The surface that the nanobody covers on this target, a putative transcriptional regulator, is built from several helices and the loops around them. It mixes hydrocarbon side chains with polar and charged groups.

Target sequence: MGSYFVYDQIKKEELIRSLTDQLTVLRTKAEVSQEQLALVIGISRQTYSTIETKKKQMSWQIYMALILYFNSNEKTKKLLHTIVEVPDGIKD

Starting nanobody: QVQLQESGGGLVQAGGSLRLSCAASGSTIENRFVGWYRQAPGKQREFVAISYESYSLYAGSVKGRFTISRDNAKNTVYLQMNSLEPEDTAVYYCNVLINGDEYWGQGTQVTVSA

Computed backbone of the complex, before any changes:
Amino acid sequence: MGSYFVYDQIKKEELIRSLTDQLTVLRTKAEVSQEQLALVIGISRQTYSTIETKKKQMSWQIYMALILYFNSNEKTKKLLHTIVEVPDGIKD
Amino acid sequence: QVQLQESGGGLVQAGGSLRLSCAASGSTIENRFVGWYRQAPGKQREFVAISYESYSLYAGSVKGRFTISRDNAKNTVYLQMNSLEPEDTAVYYCNVLINGDEYWGQGTQVTVSA
């Protein structure tokens, strides 16, 4: 019987902060611009910039999208796993 | 005006399977991050799965039992749920990120009886 893995609000905020603190490093390691990453995630470059510069906190949904993006990129996967807890996944 | 409509929920016995659908209108889901979340009574909404192109991630509690997929031609995302357990009982919501906005469906109830 499996167990639920549930993040409370405090844990979510800690994870978001941890990812945000390393966003520039992760994006640079992925070799993409703010504009390119924003396009992939489905947000404006301006919104992405406000998140990366800590003017606005990302939503949990944006967090999960960024996690998927960086976990799916070999250049950033190892670094990502040192920064945040990544849920298990099934690659296709 | 993006709209998401979940369907496919219902009552099922433990060990059973269900396939949820989330039909999108007003925008394409192609090249978008789409996901499934669930909320049991009295609990916070929790992550279940997220998909982008051929990539996906799952919550540990559903790994190996649930599969997210999509059909871009039908503008629809799916959640195949196998080996269901009573702890999977919740309202399931689909979600898509479009132009900095988060769109949510109204939810579909899944009830798993022992």

Residues are numbered sequentially along each chain, not by an antibody scheme. All structures and changes in binding described here are a model's predictions, untested at the bench. Each round mutates the parent, the best design up to that point.

## Round 1: L97T

L97T, in CDR3, weakens predicted binding, and the starting design remains the parent. Threonine is smaller and more polar than leucine, but neither design settles into a reliable pose, so contacts cannot explain the difference.

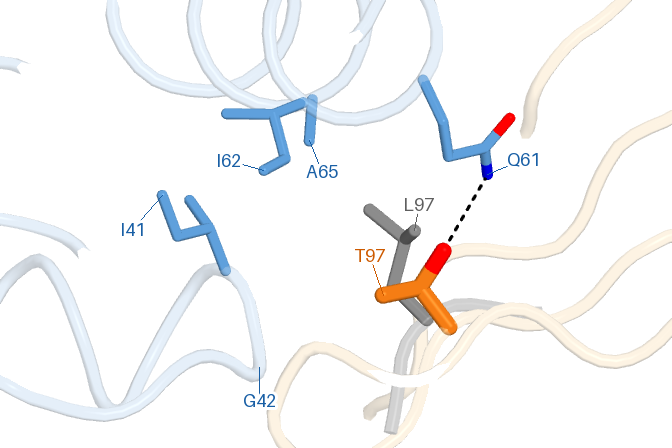
L97T beside target Gly42, Gln61 and Ile62, with the old side chain in gray, the new one in orange and target residues in blue. Only one of the repeated predictions is pictured each time, with dashes for its possible hydrogen bonds; the discussion ignores those that don't recur across predictions.

## Round 2: L97I

With L97I, predicted binding is stronger, and the variant becomes the parent. A credible pose now emerges, with Ile97 resting against target Gly42, Gln61 and Ile62. Isoleucine branches next to the backbone, as threonine does, but keeps leucine's size and nonpolar character. The site probably rewards that combination.

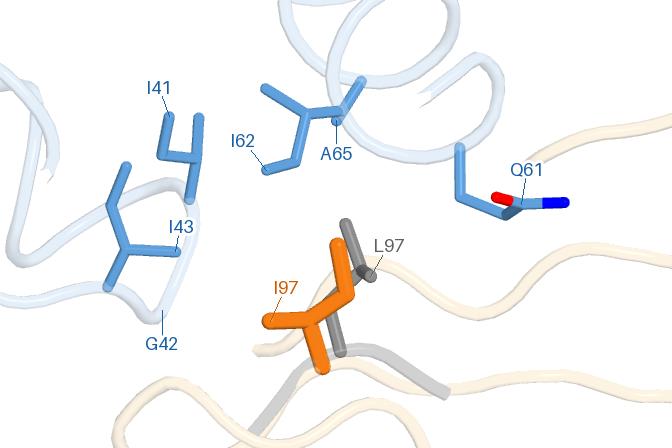
L97I with target Gly42, Gln61 and Ile62.

## Round 3: I50F

I50F, in CDR2, makes predicted binding much weaker and is discarded. Ile50 nestles against Met64, Ala65 and Leu68 on a target helix, whereas the variant has no dependable pose. A rigid ring may be too bulky for this hydrophobic spot.

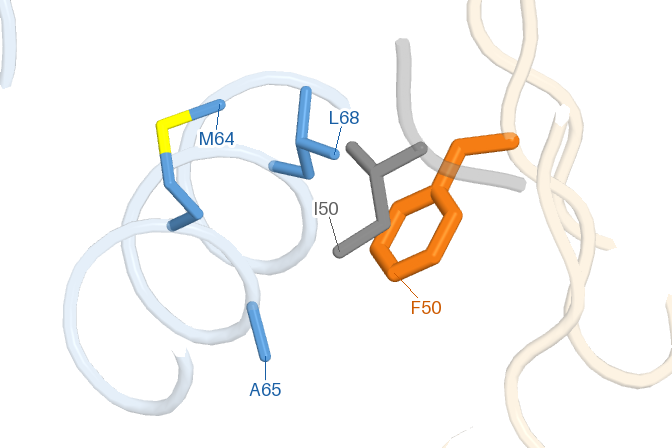
I50F with target Met64, Ala65 and Leu68.

## Round 4: Y55R

Predicted binding is essentially unchanged by Y55R in CDR2, so the parent stays. Tyrosine and arginine both lie against target Ser72, suggesting that this contact does not need an aromatic ring.

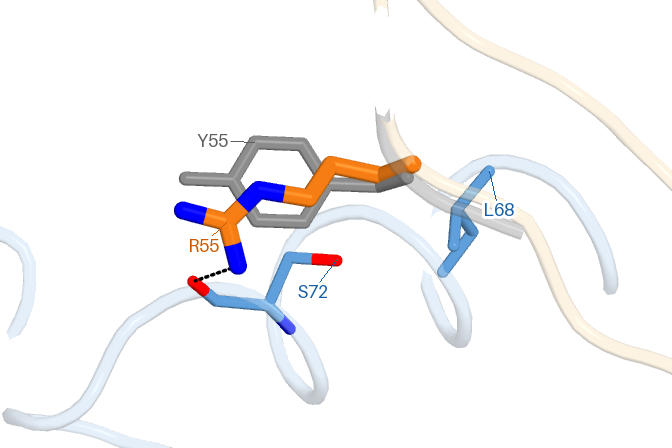
Y55R with target Leu68 and Ser72.

## Round 5: F33L

F33L, in CDR1, sharply weakens predicted binding and is dropped. Phe33 spans target Val40, Ile41, Ala65, Leu68 and Tyr69, a hydrophobic patch shared between two helices. With leucine the pose becomes uncertain, perhaps because the shorter side chain cannot reach across the patch.

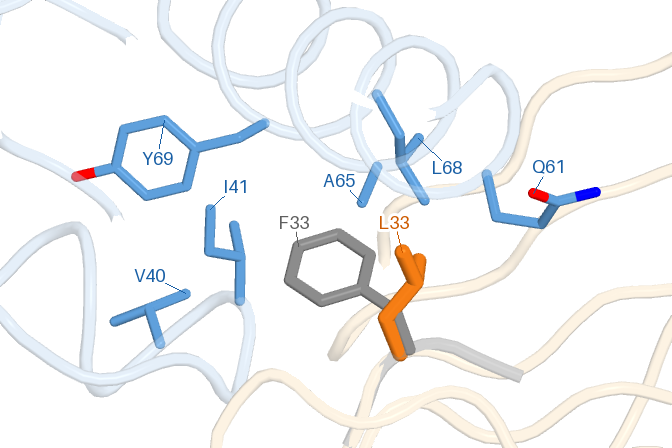
F33L, laid onto the parent's pose, among target Val40, Ile41, Ala65, Leu68 and Tyr69.

## Round 6: Y52L

After Y52L in CDR2, predicted binding is far weaker, and Tyr52 is retained. The tyrosine leans on target Val40, while the leucine variant cannot be placed with confidence. That contact alone hardly explains so large a loss; the ring may also support the binder's own loop.

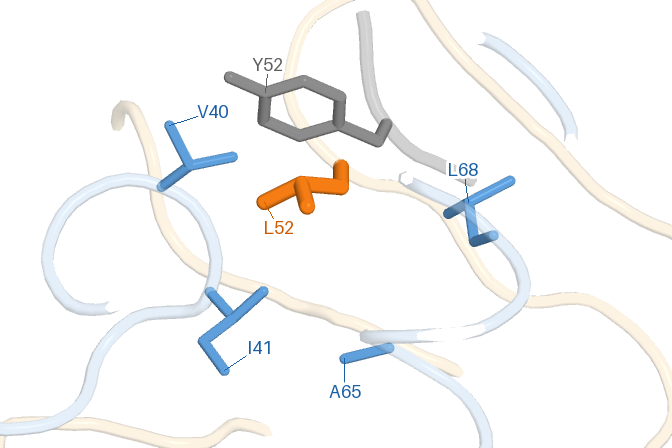
Y52L with target Val40, Ile41 and Leu68.

## Round 7: Y58D

Y58D, in CDR2, gives weaker predicted binding and is set aside. Tyr58 makes a backbone-to-backbone hydrogen bond with target Asp88. Asp58 instead forms a salt bridge with target Lys91, and the binder's Lys63 loses its own salt bridge to Asp88. The new ion pair apparently does not repay the loss of both links.

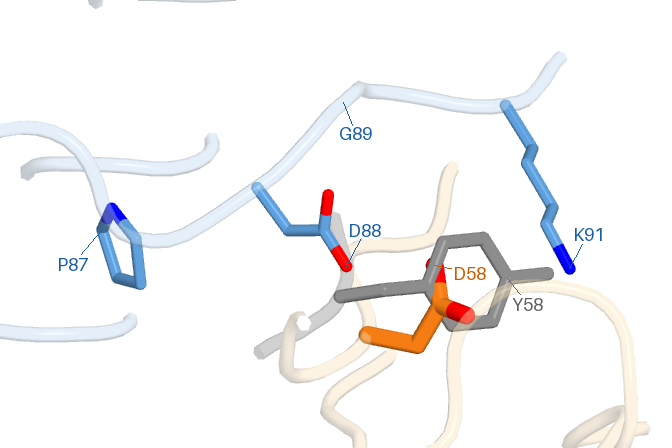
Y58D with target Asp88 and Lys91.

## Round 8: L57Y

Predicted binding becomes much weaker with L57Y in CDR2, which is not kept. Leu57 fits against target Ile67, Val86 and Asp88, where a helix meets the C-terminal loop. The variant lacks a convincing pose, plausibly because tyrosine crowds this junction.

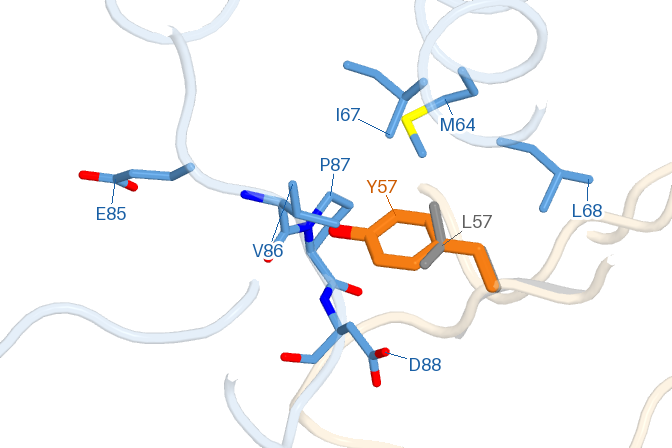
L57Y, laid onto the parent's pose, with target Ile67, Val86 and Asp88.

## Round 9: G100D

G100D, in CDR3, makes predicted binding far stronger and is carried forward as the new parent. Gly100 offers only a backbone hydrogen bond to target Gly42. Asp100 preserves it, settles against target Ile43 and Ser44, and adds hydrogen bonds to the Ser44 backbone and the side chains of Ser44 and Thr47. A short carboxylate is well suited to backbone amides and hydroxyls where a loop enters a helix, which likely accounts for the gain.

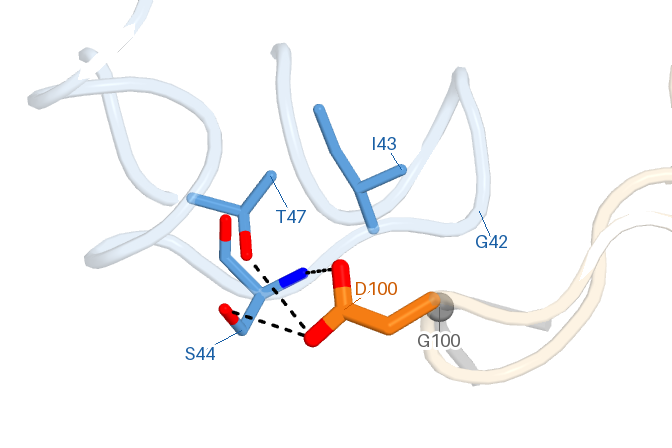
G100D with target Gly42, Ile43, Ser44 and Thr47.

## Round 10: L57V

L57V leaves predicted binding much weaker, so the parent stands. Leu57 now contacts target Val86 and Pro87, while valine meets Leu68, Pro87 and Ile90. The binder's Tyr55 and Ala59 also pick up target Leu68 and Phe5, respectively. These additions may reflect a shifted, poorer fit. With both a larger and a smaller residue disfavored, the site seems selective for leucine's shape.

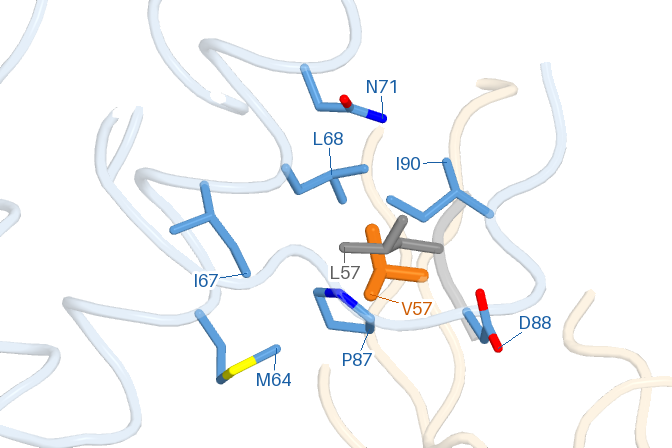
L57V with target Leu68, Pro87 and Ile90.

## Round 11: F33Y

F33Y makes no appreciable difference to predicted binding and is not adopted. Tyrosine keeps the contacts with target Val40, Ile41, Ala65 and Leu68 but loses Tyr69, while the binder's Leu57 gains Leu68. The patch seems to accept an added hydroxyl without rewarding it.

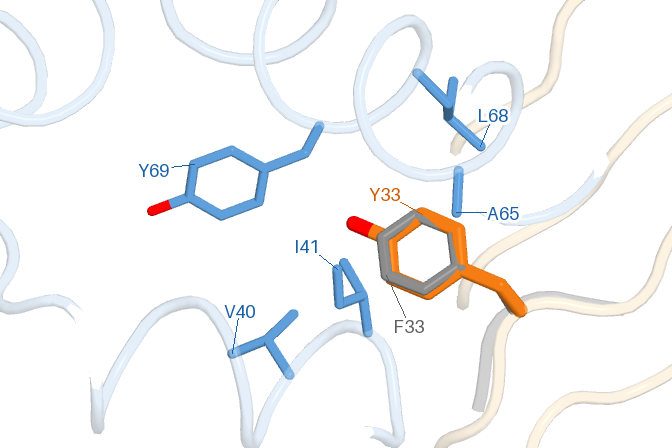
F33Y with target Val40, Ile41, Ala65, Leu68 and Tyr69.

## Round 12: Y55A

Y55A leaves predicted binding about level, and the parent is unchanged. Where tyrosine rests on target Ser72, alanine only grazes Leu68 and Ser72. The ring therefore appears to contribute little.

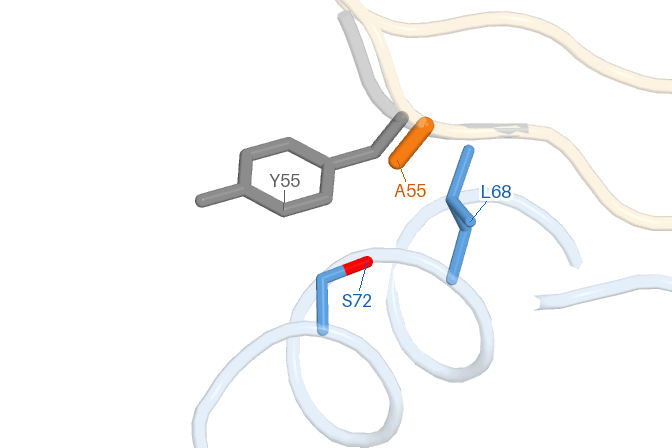
Y55A with target Leu68 and Ser72.

## Round 13: I97L

Under I97L, which restores the starting residue, predicted binding is far weaker, so isoleucine stays. Leucine keeps target Ile62 but trades Gly42 and Gln61 for Ile43, and the binder's Leu57 gains Leu68. Since the two side chains are isomers, the preference probably comes from where they branch, and it persists with Asp100 present.

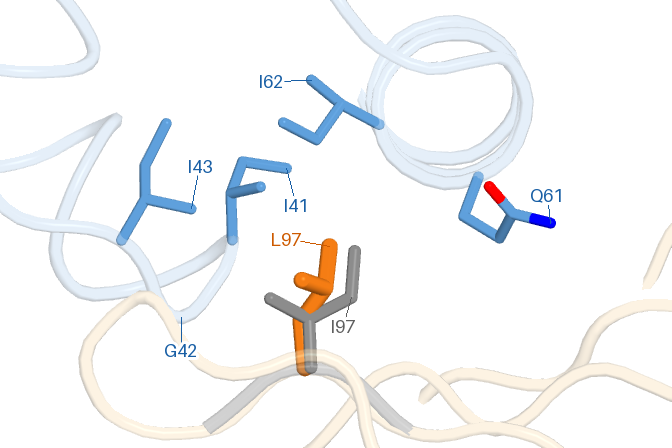
I97L with target Gly42, Ile43, Gln61 and Ile62.

## Round 14: I50P

I50P greatly weakens predicted binding and goes no further. Of isoleucine's three target partners, proline retains Leu68 and loses Met64 and Ala65, though the binder's Leu57 also comes to touch Leu68. Proline likely underfills the site and may distort the binder's backbone.

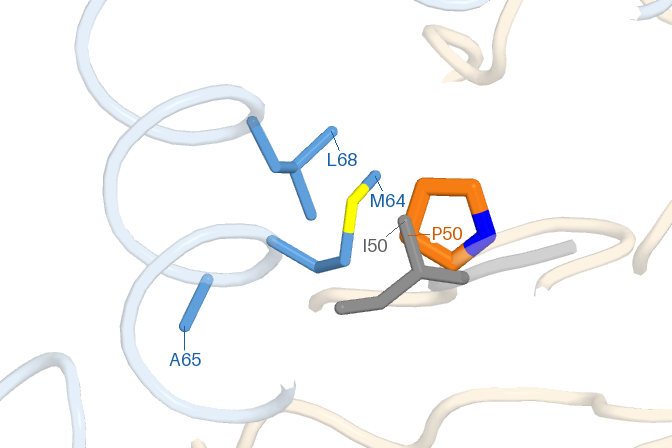
I50P with target Met64, Ala65 and Leu68.

## Round 15: F33W

With F33W, predicted binding is again much weaker, and Phe33 remains. Phenylalanine's fit between the two target helices gives way to an unresolved pose. Since tyrosine is tolerated, the likely obstacle is the width of tryptophan's double ring.

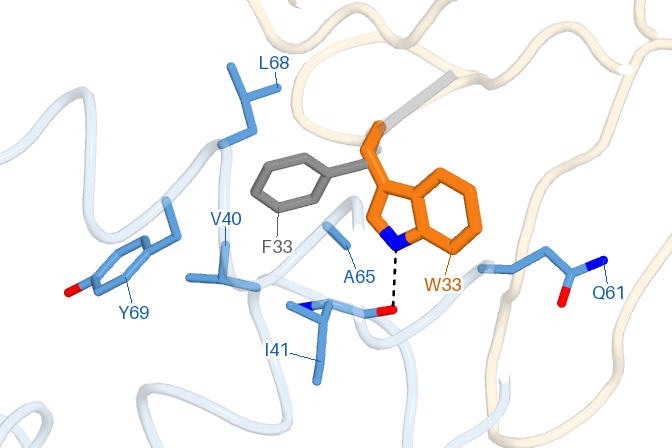
F33W with target Val40, Ile41, Ala65, Leu68 and Tyr69.

## Round 16: S51Y

Predicted binding holds steady with S51Y in CDR2, and the mutation is not taken up. Serine and tyrosine each merely brush target Leu68, so the extra bulk presumably lies away from the interface.

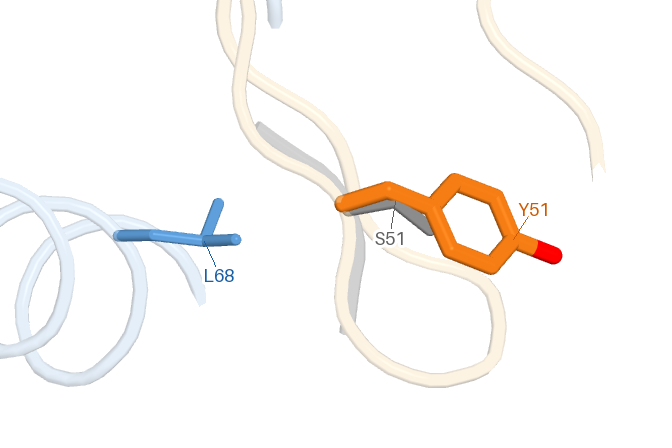
S51Y with target Leu68.

## Round 17: Y55R

Y55R, this time on the parent carrying Asp100, strengthens predicted binding and joins the parent. Arginine lies against target Ser72 just as tyrosine does, so the contacts do not explain the gain. Its charge may suit the target's acidic C-terminal tail, but no salt bridge is seen. The neutral result in round 4 suggests that the benefit depends on the rest of the design.

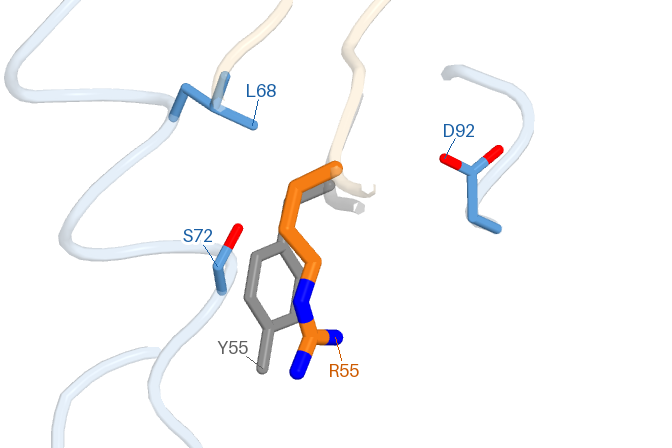
Y55R with target Leu68, Ser72 and Asp92.

## Round 18: F33L

F33L on the new parent yields far weaker predicted binding and is left behind. This time there is a pose to inspect: leucine holds target Val40 and Ala65 but loses Ile41, Leu68 and Tyr69. The binder's Asn95 also parts from target Gln61. This supports the inference that leucine covers too little of the patch.

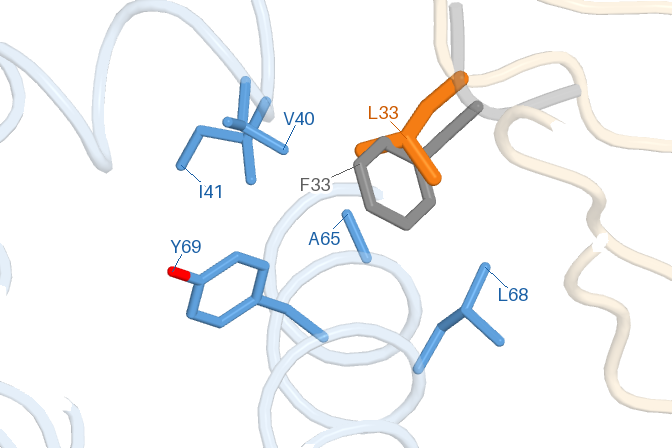
F33L with target Val40, Ile41, Ala65, Leu68 and Tyr69.

## Round 19: F33M

F33M leaves predicted binding much the same, so the parent keeps Phe33. Methionine gives up target Val40 but reaches Ile41, Ala65, Leu68 and Tyr69, while the binder's Leu57 adds Ile67 and Leu68. A long, flexible chain can apparently replace the ring, suggesting that reach and fit matter more here than aromaticity.

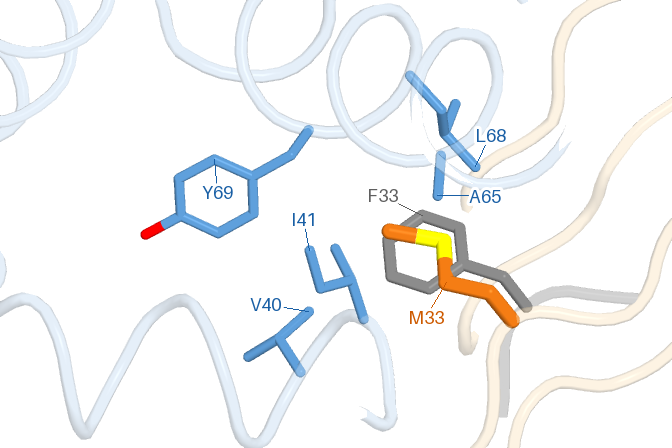
F33M with target Ile41, Ala65, Leu68 and Tyr69.

## What the target wants

The best design overall is the parent established in round 17, carrying Y55R/L97I/G100D. It has a confidently modelled interface and far stronger predicted binding than the start.

Final nanobody: QVQLQESGGGLVQAGGSLRLSCAASGSTIENRFVGWYRQAPGKQREFVAISYESRSLYAGSVKGRFTISRDNAKNTVYLQMNSLEPEDTAVYYCNVIINDDEYWGQGTQVTVSA

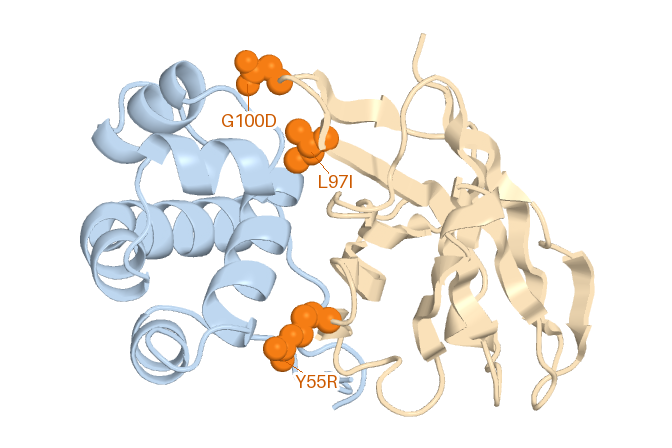
The whole final complex, with the target in pale blue, the binder in pale orange and the side chains that differ from the start as orange spheres.

The predictions favor a closely fitted hydrophobic center. Binder position 33 should span the patch around target Ile41, Ala65 and Leu68, which phenylalanine, tyrosine and methionine do about equally well. Ile50 on the same helical face, Tyr52 against target Val40 and Leu57 beside the C-terminal loop each outperform the replacements tried.

In CDR3, they favor isoleucine at 97, against target Gly42, Gln61 and Ile62, and aspartate at 100, hydrogen bonding to target Ser44 and Thr47. Tyr58 is best kept, along with the salt bridge from binder Lys63 to target Asp88. Positions 51 and 55 are permissive, with arginine preferred at 55 in the later design. The binder's Tyr37, Asn95, Glu102 and Trp104 gather around target Gln61, and its Phe47 covers target Met64 and Pro87, but these positions are untested.

The choices to avoid, by these predictions, are leucine or tryptophan at 33, phenylalanine or proline at 50, leucine at 52, tyrosine or valine at 57, aspartate at 58, and leucine or threonine at 97. Hydrophobicity alone is not enough on this surface: the side chain also needs the length and branching that fit its site.